# Mutating an antibody Fv against the adaptor ClpS

The starting design is an antibody Fv whose loops sit against a largely helical, acidic face of ClpS, the ATP-dependent Clp protease adaptor from Chitinophagales. None of these binders has been made or assayed, so every structure and outcome is a prediction.

Target: METEVLPIEKVAGPDTTGGARVILFNDDYHTFDEVIYQLILAINCSYKVGEKMAQTVHTEGKCLVYVGPMEECLSVSAILEEIDLKTQIDFD

Starting design: VH: DVQLVESGGGLVQPGGSRKLSCAASGFTFSEHPFHWVRQAPEMGLEWVAYISKKGSIKYYGDTVKGRFTISRDNPKNTLFLQMTSLRSEDTAMYYCARGRNSGRGRDHPMDYWGQGTSVTVSS VL: NIMLTQSPSSLAVSAGERVTMSCKSTQSLSSFVGKNNDLAWYQQKPGQSPKLLIYWGSTRYSGVPDRFTGSGSGTDFTLTINSVQPEDLAVYYCHQARIPRTFGGGTKLEIK

Backbone model:
Amino acid sequence: METEVLPIEKVAGPDTTGGARVILFNDDYHTFDEVIYQLILAINCSYKVGEKMAQTVHTEGKCLVYVGPMEECLSVSAILEEIDLKTQIDFD
Amino acid sequence: DVQLVESGGGLVQPGGSRKLSCAASGFTFSEHPFHWVRQAPEMGLEWVAYISKKGSIKYYGDTVKGRFTISRDNPKNTLFLQMTSLRSEDTAMYYCARGRNSGRGRDHPMDYWGQGTSVTVSS
Amino acid sequence: NIMLTQSPSSLAVSAGERVTMSCKSTQSLSSFVGKNNDLAWYQQKPGQSPKLLIYWGSTRYSGVPDRFTGSGSGTDFTLTINSVQPEDLAVYYCHQARIPRTFGGGTKLEIK
């Protein structure tokens, strides 16, 4: 099993609108628990999934944390940035 | 010397309010998260609240959520616990405790504790 | 919520004896990779505030005598005092660091 962190939500089928992605970036002043619990709030993931995402951010500098319609990605990004986490929304 | 000194306890009637303070010295206060932990007479320890270094992140135990507010004043090196809607079961010794800000960050052990301040909620 | 059950609730031993006490959690406290566990042990001597002994399951805090050893992983944890000293009379609490944070009920150690 790869150690890759997966989003909580299932990837939508081919007939959904949306393709935006929220990327979370590392910083030097949030604890892992602060990141994990903000992820749980933002994307409704399990503690274990949030922990893997926080690990990925720490080791790789960034992590994909959400895939979905732009409206949902904007909400996720806003929640993460409430505590000054750095995010970016990408789309293809 | 690391020092944490709680104050503001005392006797309070049910339904009343009380604000506890914790004065810190001997270290850089703003580099540490903090906790409040309480202990009812002849009972075990109960975690009450957490606040992040900047004060922007706060977590509460289920028994106090909605009634207690943790806050900090970093320029004054002071931690606070505002208690409202007090009940007899809130009677306890209240400790402030310094969280560790290690590079690992996951386990926030409380490495220094104050002496406590006593709150008695008497019906 | 993660609950911690400590056993025994109390015990009495003679100085120099080896003591073990247990802390069991309702959920695994294992961290993402490696041997870290989100569990700590605190000592509270009579009339004093708690002091940190062990964190991450088995890491001894600075200044803690090496007779104190934390072991275990996942859901089962043990604090061992290899040769109990009179000053070890205390209540010992385990603590888990997930939200909401919780303590075990404590194990009271008395010296005969």

Numbering runs sequentially along each chain, without an antibody numbering scheme. Heavy and light residues belong to the binder.

From CDR-H3, heavy Arg106 forms salt bridges with target Asp33 and Glu51 and a hydrogen bond to target Tyr47. In CDR-H2, heavy Tyr50 hydrogen-bonds to target Glu34. CDR-L1 meets target Glu51 and Gln55, while CDR-L3 rests on target Tyr37 and Tyr47. Each mutant is built from the best design so far, the incumbent, and compared with it.

## Glycine in place of light Arg98, glutamate in place of light Ile99

This mutant ranks worse. In the incumbent, light Arg98 lies against target Tyr47 and light Ile99 against target Tyr37. The mutant cannot be placed reliably, but glycine and a charged glutamate probably cover those rings poorly.

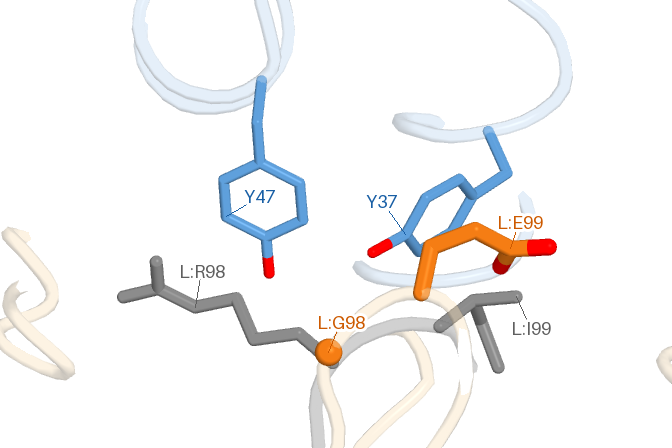
Light Gly98 and Glu99 overlaid on the earlier pose near target Tyr37 and Tyr47, with old side chains gray, new ones orange and target residues blue. Each close-up shows one of several predicted models, with close polar atoms joined by dashes; only those that persist from model to model count as bonds in the text.

## Lysine in place of heavy Ile57, isoleucine in place of light Arg98

The pair scores below the incumbent. Heavy Ile57 in CDR-H2 touches target Glu34 and Ile83, and lysine might suit the acid but not its hydrophobic neighbour. With no dependable pose, that cannot be separated from losing light Arg98.

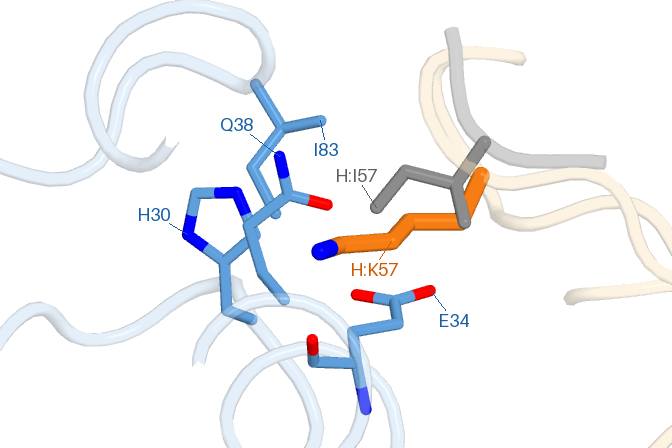
Heavy Lys57 overlaid on the earlier pose near target Glu34 and Ile83.

## Asparagine and lysine in place of heavy Ser56 and Arg104, leucine and glutamate in place of light Ser31 and Phe32

This mutant ranks far better and becomes the incumbent. Heavy Asn56 in CDR-H2 hydrogen-bonds to target Asp84, where serine had no lasting partner. Heavy Lys104 in CDR-H3 lies against target Asp28 and His58, whereas arginine only grazed target Phe32.

In CDR-L1, light Leu31 trades a hydrogen bond to target Glu51 for packing. Light Glu32 keeps the backbone hydrogen bond to that residue and adds a salt bridge with target Lys48, while light Val33 takes over contact with target Gln55. The new polar pairings plausibly help, though no mutation is tested alone.

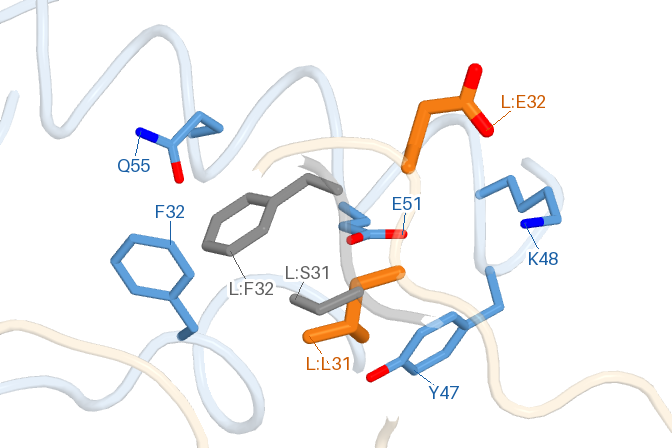
Light Glu32 and Leu31 near target Lys48, Glu51 and Gln55.

## Valine and asparagine in place of heavy Lys53 and Tyr59, glutamine and phenylalanine in place of light Ser30 and Ile99

These mutations are predicted to diminish binding greatly. Beforehand, heavy Lys53 in CDR-H2 rests on target Tyr29, the light Ser30 backbone bonds to target Lys48, and light Ile99 covers target Tyr37, which heavy Tyr59 brushes. No trustworthy pose emerges to show which change matters.

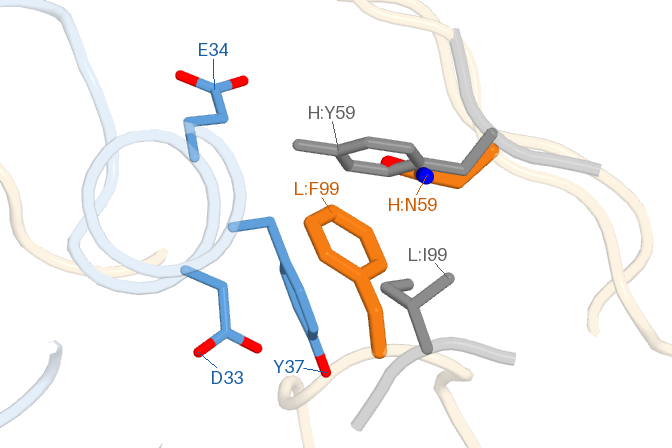
Light Phe99 and heavy Asn59 with target Asp33, Glu34 and Tyr37.

## Isoleucine in place of heavy Lys54, leucine in place of heavy Ser102

This pair is expected to hurt. Heavy Ile54 in CDR-H2 still lies on target Tyr29 but cannot reproduce lysine's salt bridge with target Asp84. Heavy Leu102 in CDR-H3 loses serine's faint contacts. The missing charge may contribute.

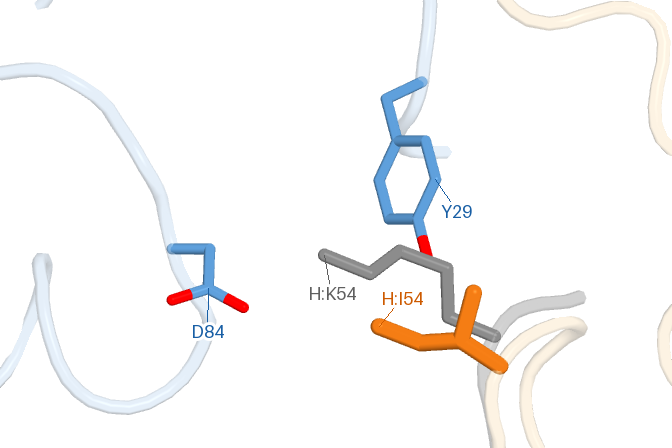
Heavy Ile54 with target Tyr29 and Asp84.

## Asparagine in place of both heavy Tyr59 and light Arg98

The result scores far below the incumbent. Heavy Tyr59 skims target Asp33, Glu34 and Tyr37, and light Arg98 leans on target Tyr47. Asparagine may be too short for these roles, although the new pose is uncertain.

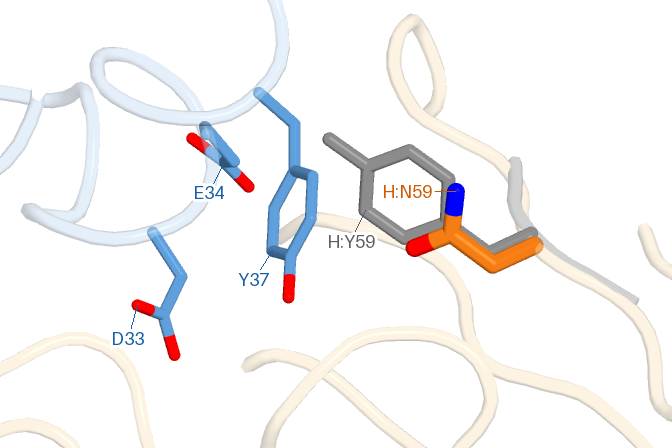
Heavy Asn59 overlaid on the earlier pose near target Glu34 and Tyr37.

## Glycine in place of heavy Pro33, phenylalanine in place of light Val33

These mutations are predicted to boost binding, and both carry forward. Light Phe33 lies against target Gln55 as valine did, perhaps offering a broader surface. Heavy position 33 in CDR-H1 has no stable target contact before or after, so the contacts leave the gain largely unexplained.

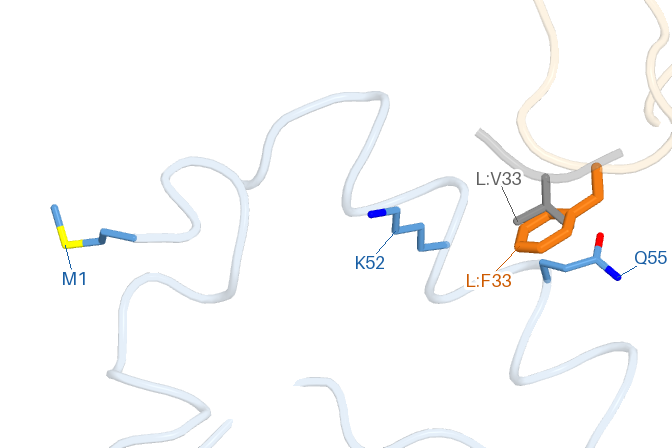
Light Phe33 near target Lys52 and Gln55.

## Valine in place of heavy Ile57, phenylalanine in place of light Ile99

The mutant scores above the incumbent and replaces it. Heavy Val57 keeps the packing against target Glu34 and Ile83. Light Phe99 gives up a backbone hydrogen bond to target Tyr37 but covers both that ring and target Asp33.

Nearby, heavy Tyr50 now packs against target Glu34, heavy Tyr59 hydrogen-bonds to target Gln38, and light Asp38 hydrogen-bonds to target Tyr47. This resettling may outweigh heavy Lys54 losing its salt bridge.

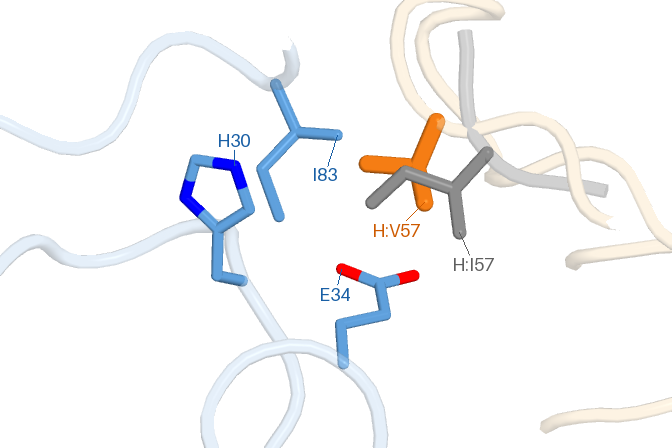
Heavy Val57 with target His30, Glu34 and Ile83.

## Arginine in place of heavy Asn56; proline, valine and isoleucine in place of light Glu32, Phe33 and Pro100

This combination ranks far worse. It replaces the partners of target Asp84, Glu51, Gln55 and Tyr37, respectively, and yields no credible pose. Proline lacks a backbone NH and could disrupt the hydrogen bond from light position 32, one of several possible causes.

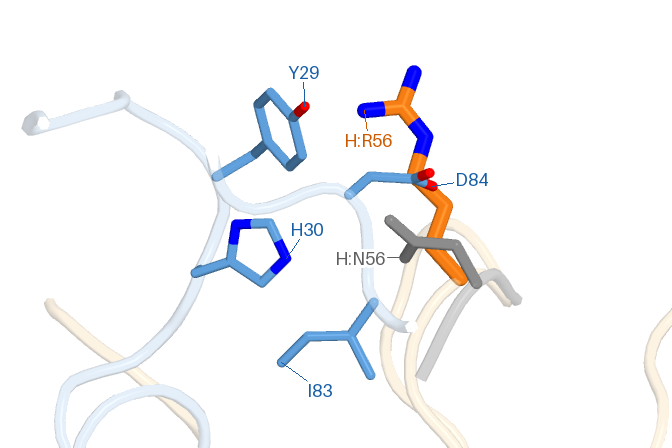
Heavy Arg56 overlaid on the earlier pose near target Ile83 and Asp84.

## Asparagine in place of heavy Ser52, phenylalanine in place of heavy Gly105

These changes are expected to hurt badly. Both positions remain marginal, heavy 52 near target Glu34 and heavy 105 near target Thr31 and Phe32. Heavy Arg106 stops packing against target Glu51. Losing a flexible glycine may strain CDR-H3, but the contacts explain little of so large a drop.

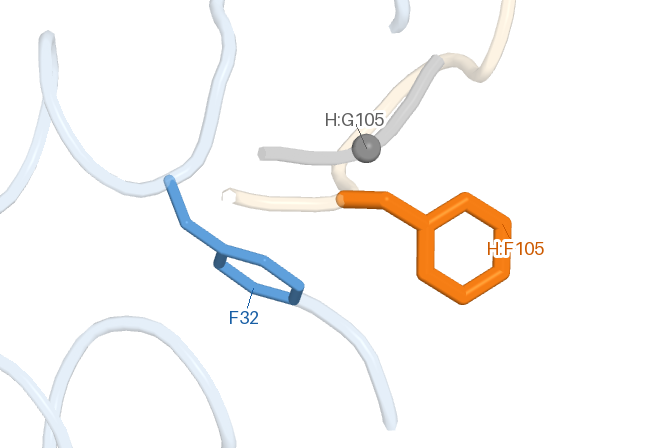
Heavy Phe105 with target Phe32.

## Histidine, methionine and glutamate in place of heavy Tyr50, Val57 and Lys104; tyrosine in place of light Pro100

This set scores far below the incumbent. Heavy Tyr50 and Val57 normally meet target Glu34, light Pro100 meets target Tyr37, and heavy Lys104 grazes target Asp27. The mutant's placement is unresolved, but altered packing and an added acid near an acidic surface are plausible costs.

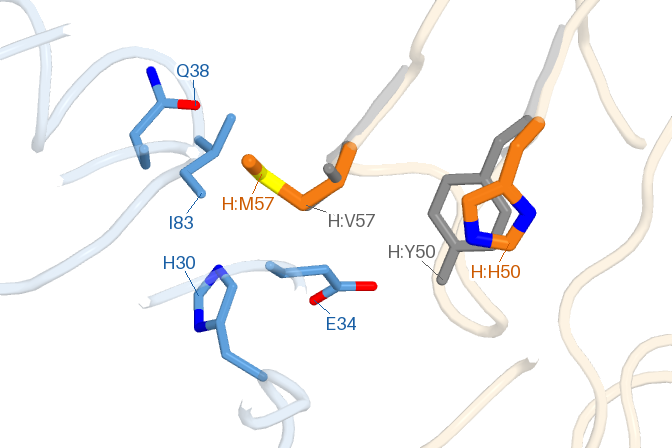
Heavy Met57 and His50 overlaid on the earlier pose near target Glu34 and Ile83.

## Phenylalanine in place of light Leu31, proline in place of light Phe99

Binding is predicted to diminish sharply. Light Phe31 stays peripheral, like leucine. Light Pro99 retains target Tyr37 but loses target Asp33, and light Pro100 slips off that tyrosine, suggesting that consecutive prolines reshape CDR-L3.

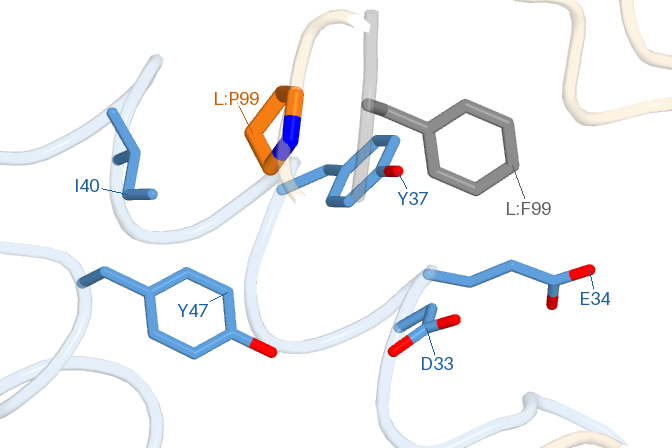
Light Pro99 near target Asp33 and Tyr37.

## Threonine in place of heavy Tyr59, glutamate in place of light Leu31

The mutant ranks far worse. Heavy Thr59 still touches target Tyr37 but loses tyrosine's hydrogen bonds to target Gln38 and the Glu34 backbone, probably for lack of reach. Light Glu31 puts an acid near target Glu51, and light Asp38 loses its bond to target Tyr47.

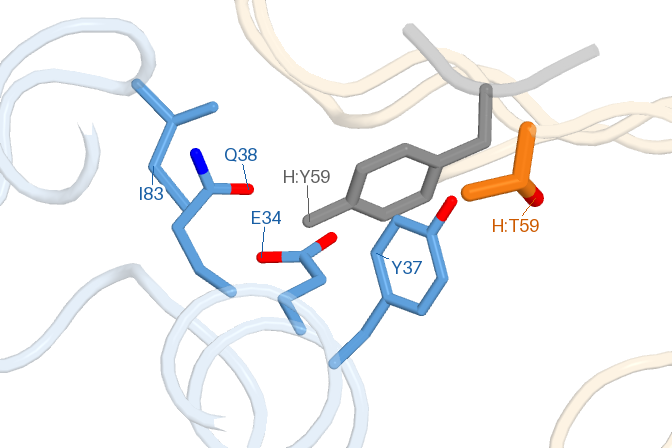
Heavy Thr59 with target Glu34, Tyr37 and Gln38.

## Threonine in place of light Ser30, serine in place of light Pro100

Together these are expected to hurt considerably. Light Ser30 only brushes target Glu51, whereas light Pro100 sits on target Tyr37. Serine may sacrifice that packing and proline's stiffness, though there is no reliable pose to check.

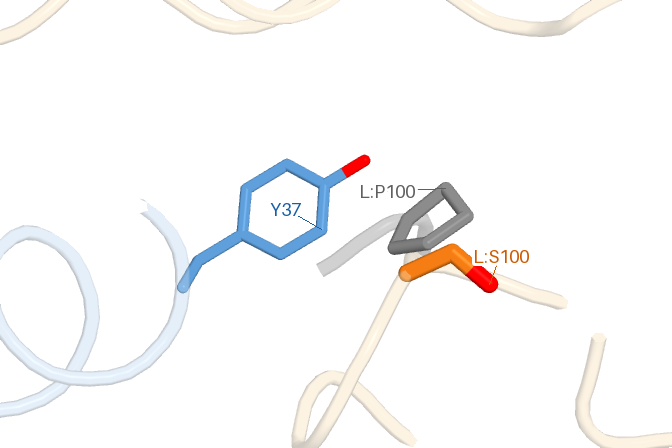
Light Ser100 overlaid on the earlier pose beside target Tyr37.

## Lysine, asparagine, asparagine and arginine in place of heavy Tyr50, Ser52, Arg100 and Asp107

The incumbent scores far above this mutant. Heavy Tyr50 normally bonds to target Glu34. Heavy Asp107 in CDR-H3 fits against target Thr31 and Asp33, bonding to the latter through its backbone despite their like charges. Arginine might seem a better partner, but this combination has no clear pose and leaves that idea unisolated.

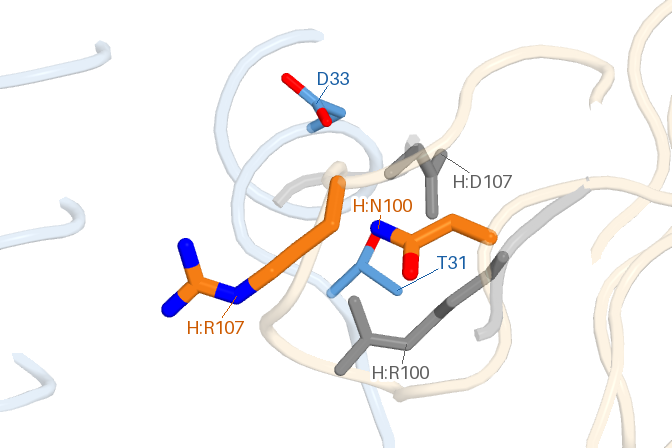
Heavy Arg107 and Asn100 overlaid on the earlier pose near target Thr31 and Asp33.

## Glycine in place of heavy Arg106, serine in place of heavy Asp107

This pair is predicted to diminish binding severely. Both new residues merely graze target Asp33. Gone are arginine's salt bridges, its bond to target Tyr47 and its packing against target Phe32, along with the backbone bond from heavy Asp107. Light Glu32 regains its salt bridge with target Lys48, apparently too little to compensate.

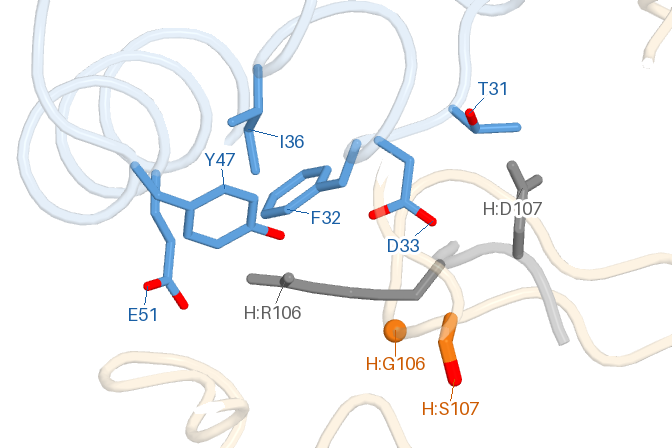
Heavy Gly106 and Ser107 with target Phe32, Asp33, Tyr47 and Glu51.

## Arginine in place of heavy Tyr50, lysine in place of light Glu32

The mutant ranks far worse. Both mutations put positive charge where the incumbent meets acids, target Glu34 and Glu51, yet no convincing pose results. Existing hydrogen bonds and shape may matter more, and light Lys32 could repel target Lys48.

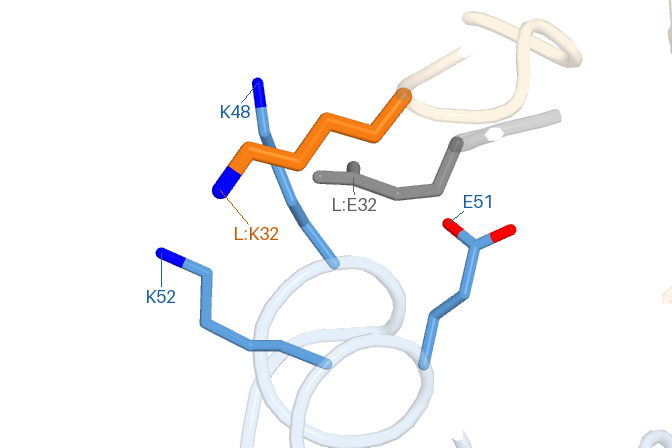
Light Lys32 overlaid on the earlier pose near target Lys48, Glu51 and Lys52.

## Arginine, threonine and valine in place of heavy Lys54, Tyr59 and Arg106; glutamine in place of light Glu32

This mutant scores far below the incumbent. Its pose is uncertain, but valine cannot make heavy Arg106's salt bridges, and threonine probably again misses heavy Tyr59's hydrogen bonds. The gentler changes, facing target Tyr29 and Glu51, cannot be judged separately.

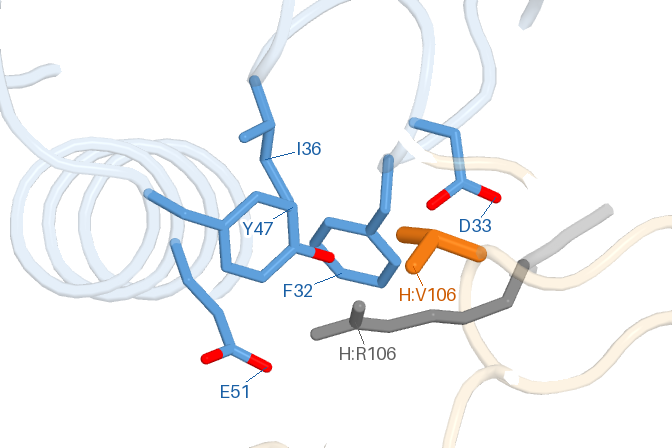
Heavy Val106 overlaid on the earlier pose near target Asp33, Tyr47 and Glu51.

## What this target wants from a binder

The best design ranks far better than the start. It carries heavy Gly33, Asn56, Val57 and Lys104 with light Leu31, Glu32, Phe33 and Phe99.

Final design: VH: DVQLVESGGGLVQPGGSRKLSCAASGFTFSEHGFHWVRQAPEMGLEWVAYISKKGNVKYYGDTVKGRFTISRDNPKNTLFLQMTSLRSEDTAMYYCARGRNSGKGRDHPMDYWGQGTSVTVSS VL: NIMLTQSPSSLAVSAGERVTMSCKSTQSLSLEFGKNNDLAWYQQKPGQSPKLLIYWGSTRYSGVPDRFTGSGSGTDFTLTINSVQPEDLAVYYCHQARFPRTFGGGTKLEIK

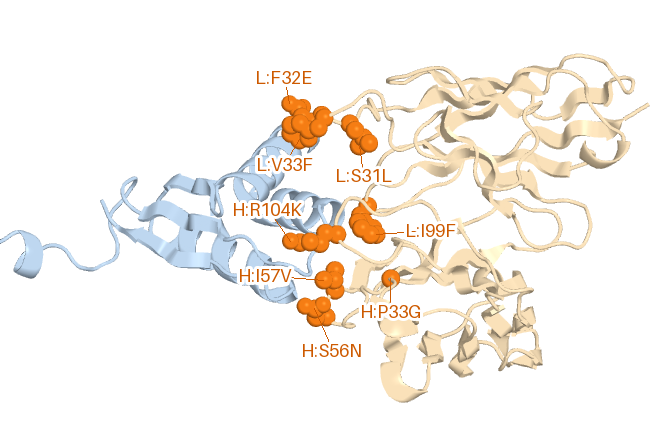
The whole final complex, with the target pale blue, the binder pale orange and side chains that differ from the start as orange spheres.

The predictions favor a long, positive arginine at heavy 106 spanning target Asp33 and Glu51, with heavy Asp107 beside it. In CDR-H2 they favor tyrosines at 50 and 59 that pack and hydrogen-bond around target Glu34, lysine at 54 over target Tyr29, asparagine at 56 for target Asp84, and a compact hydrophobic residue at 57 against target Ile83.

On the light chain, they favor Arg98 against target Tyr47, the rings of Phe99 and Pro100 against target Tyr37, a backbone hydrogen bond from position 32 to target Glu51, and an aromatic at 33 over target Gln55.

Because mutations come in groups, these preferences are inferences. The predictions disfavor shortening the long contact residues, adding or removing prolines at the light-chain interface, and adding positive charge merely because a target acid is nearby.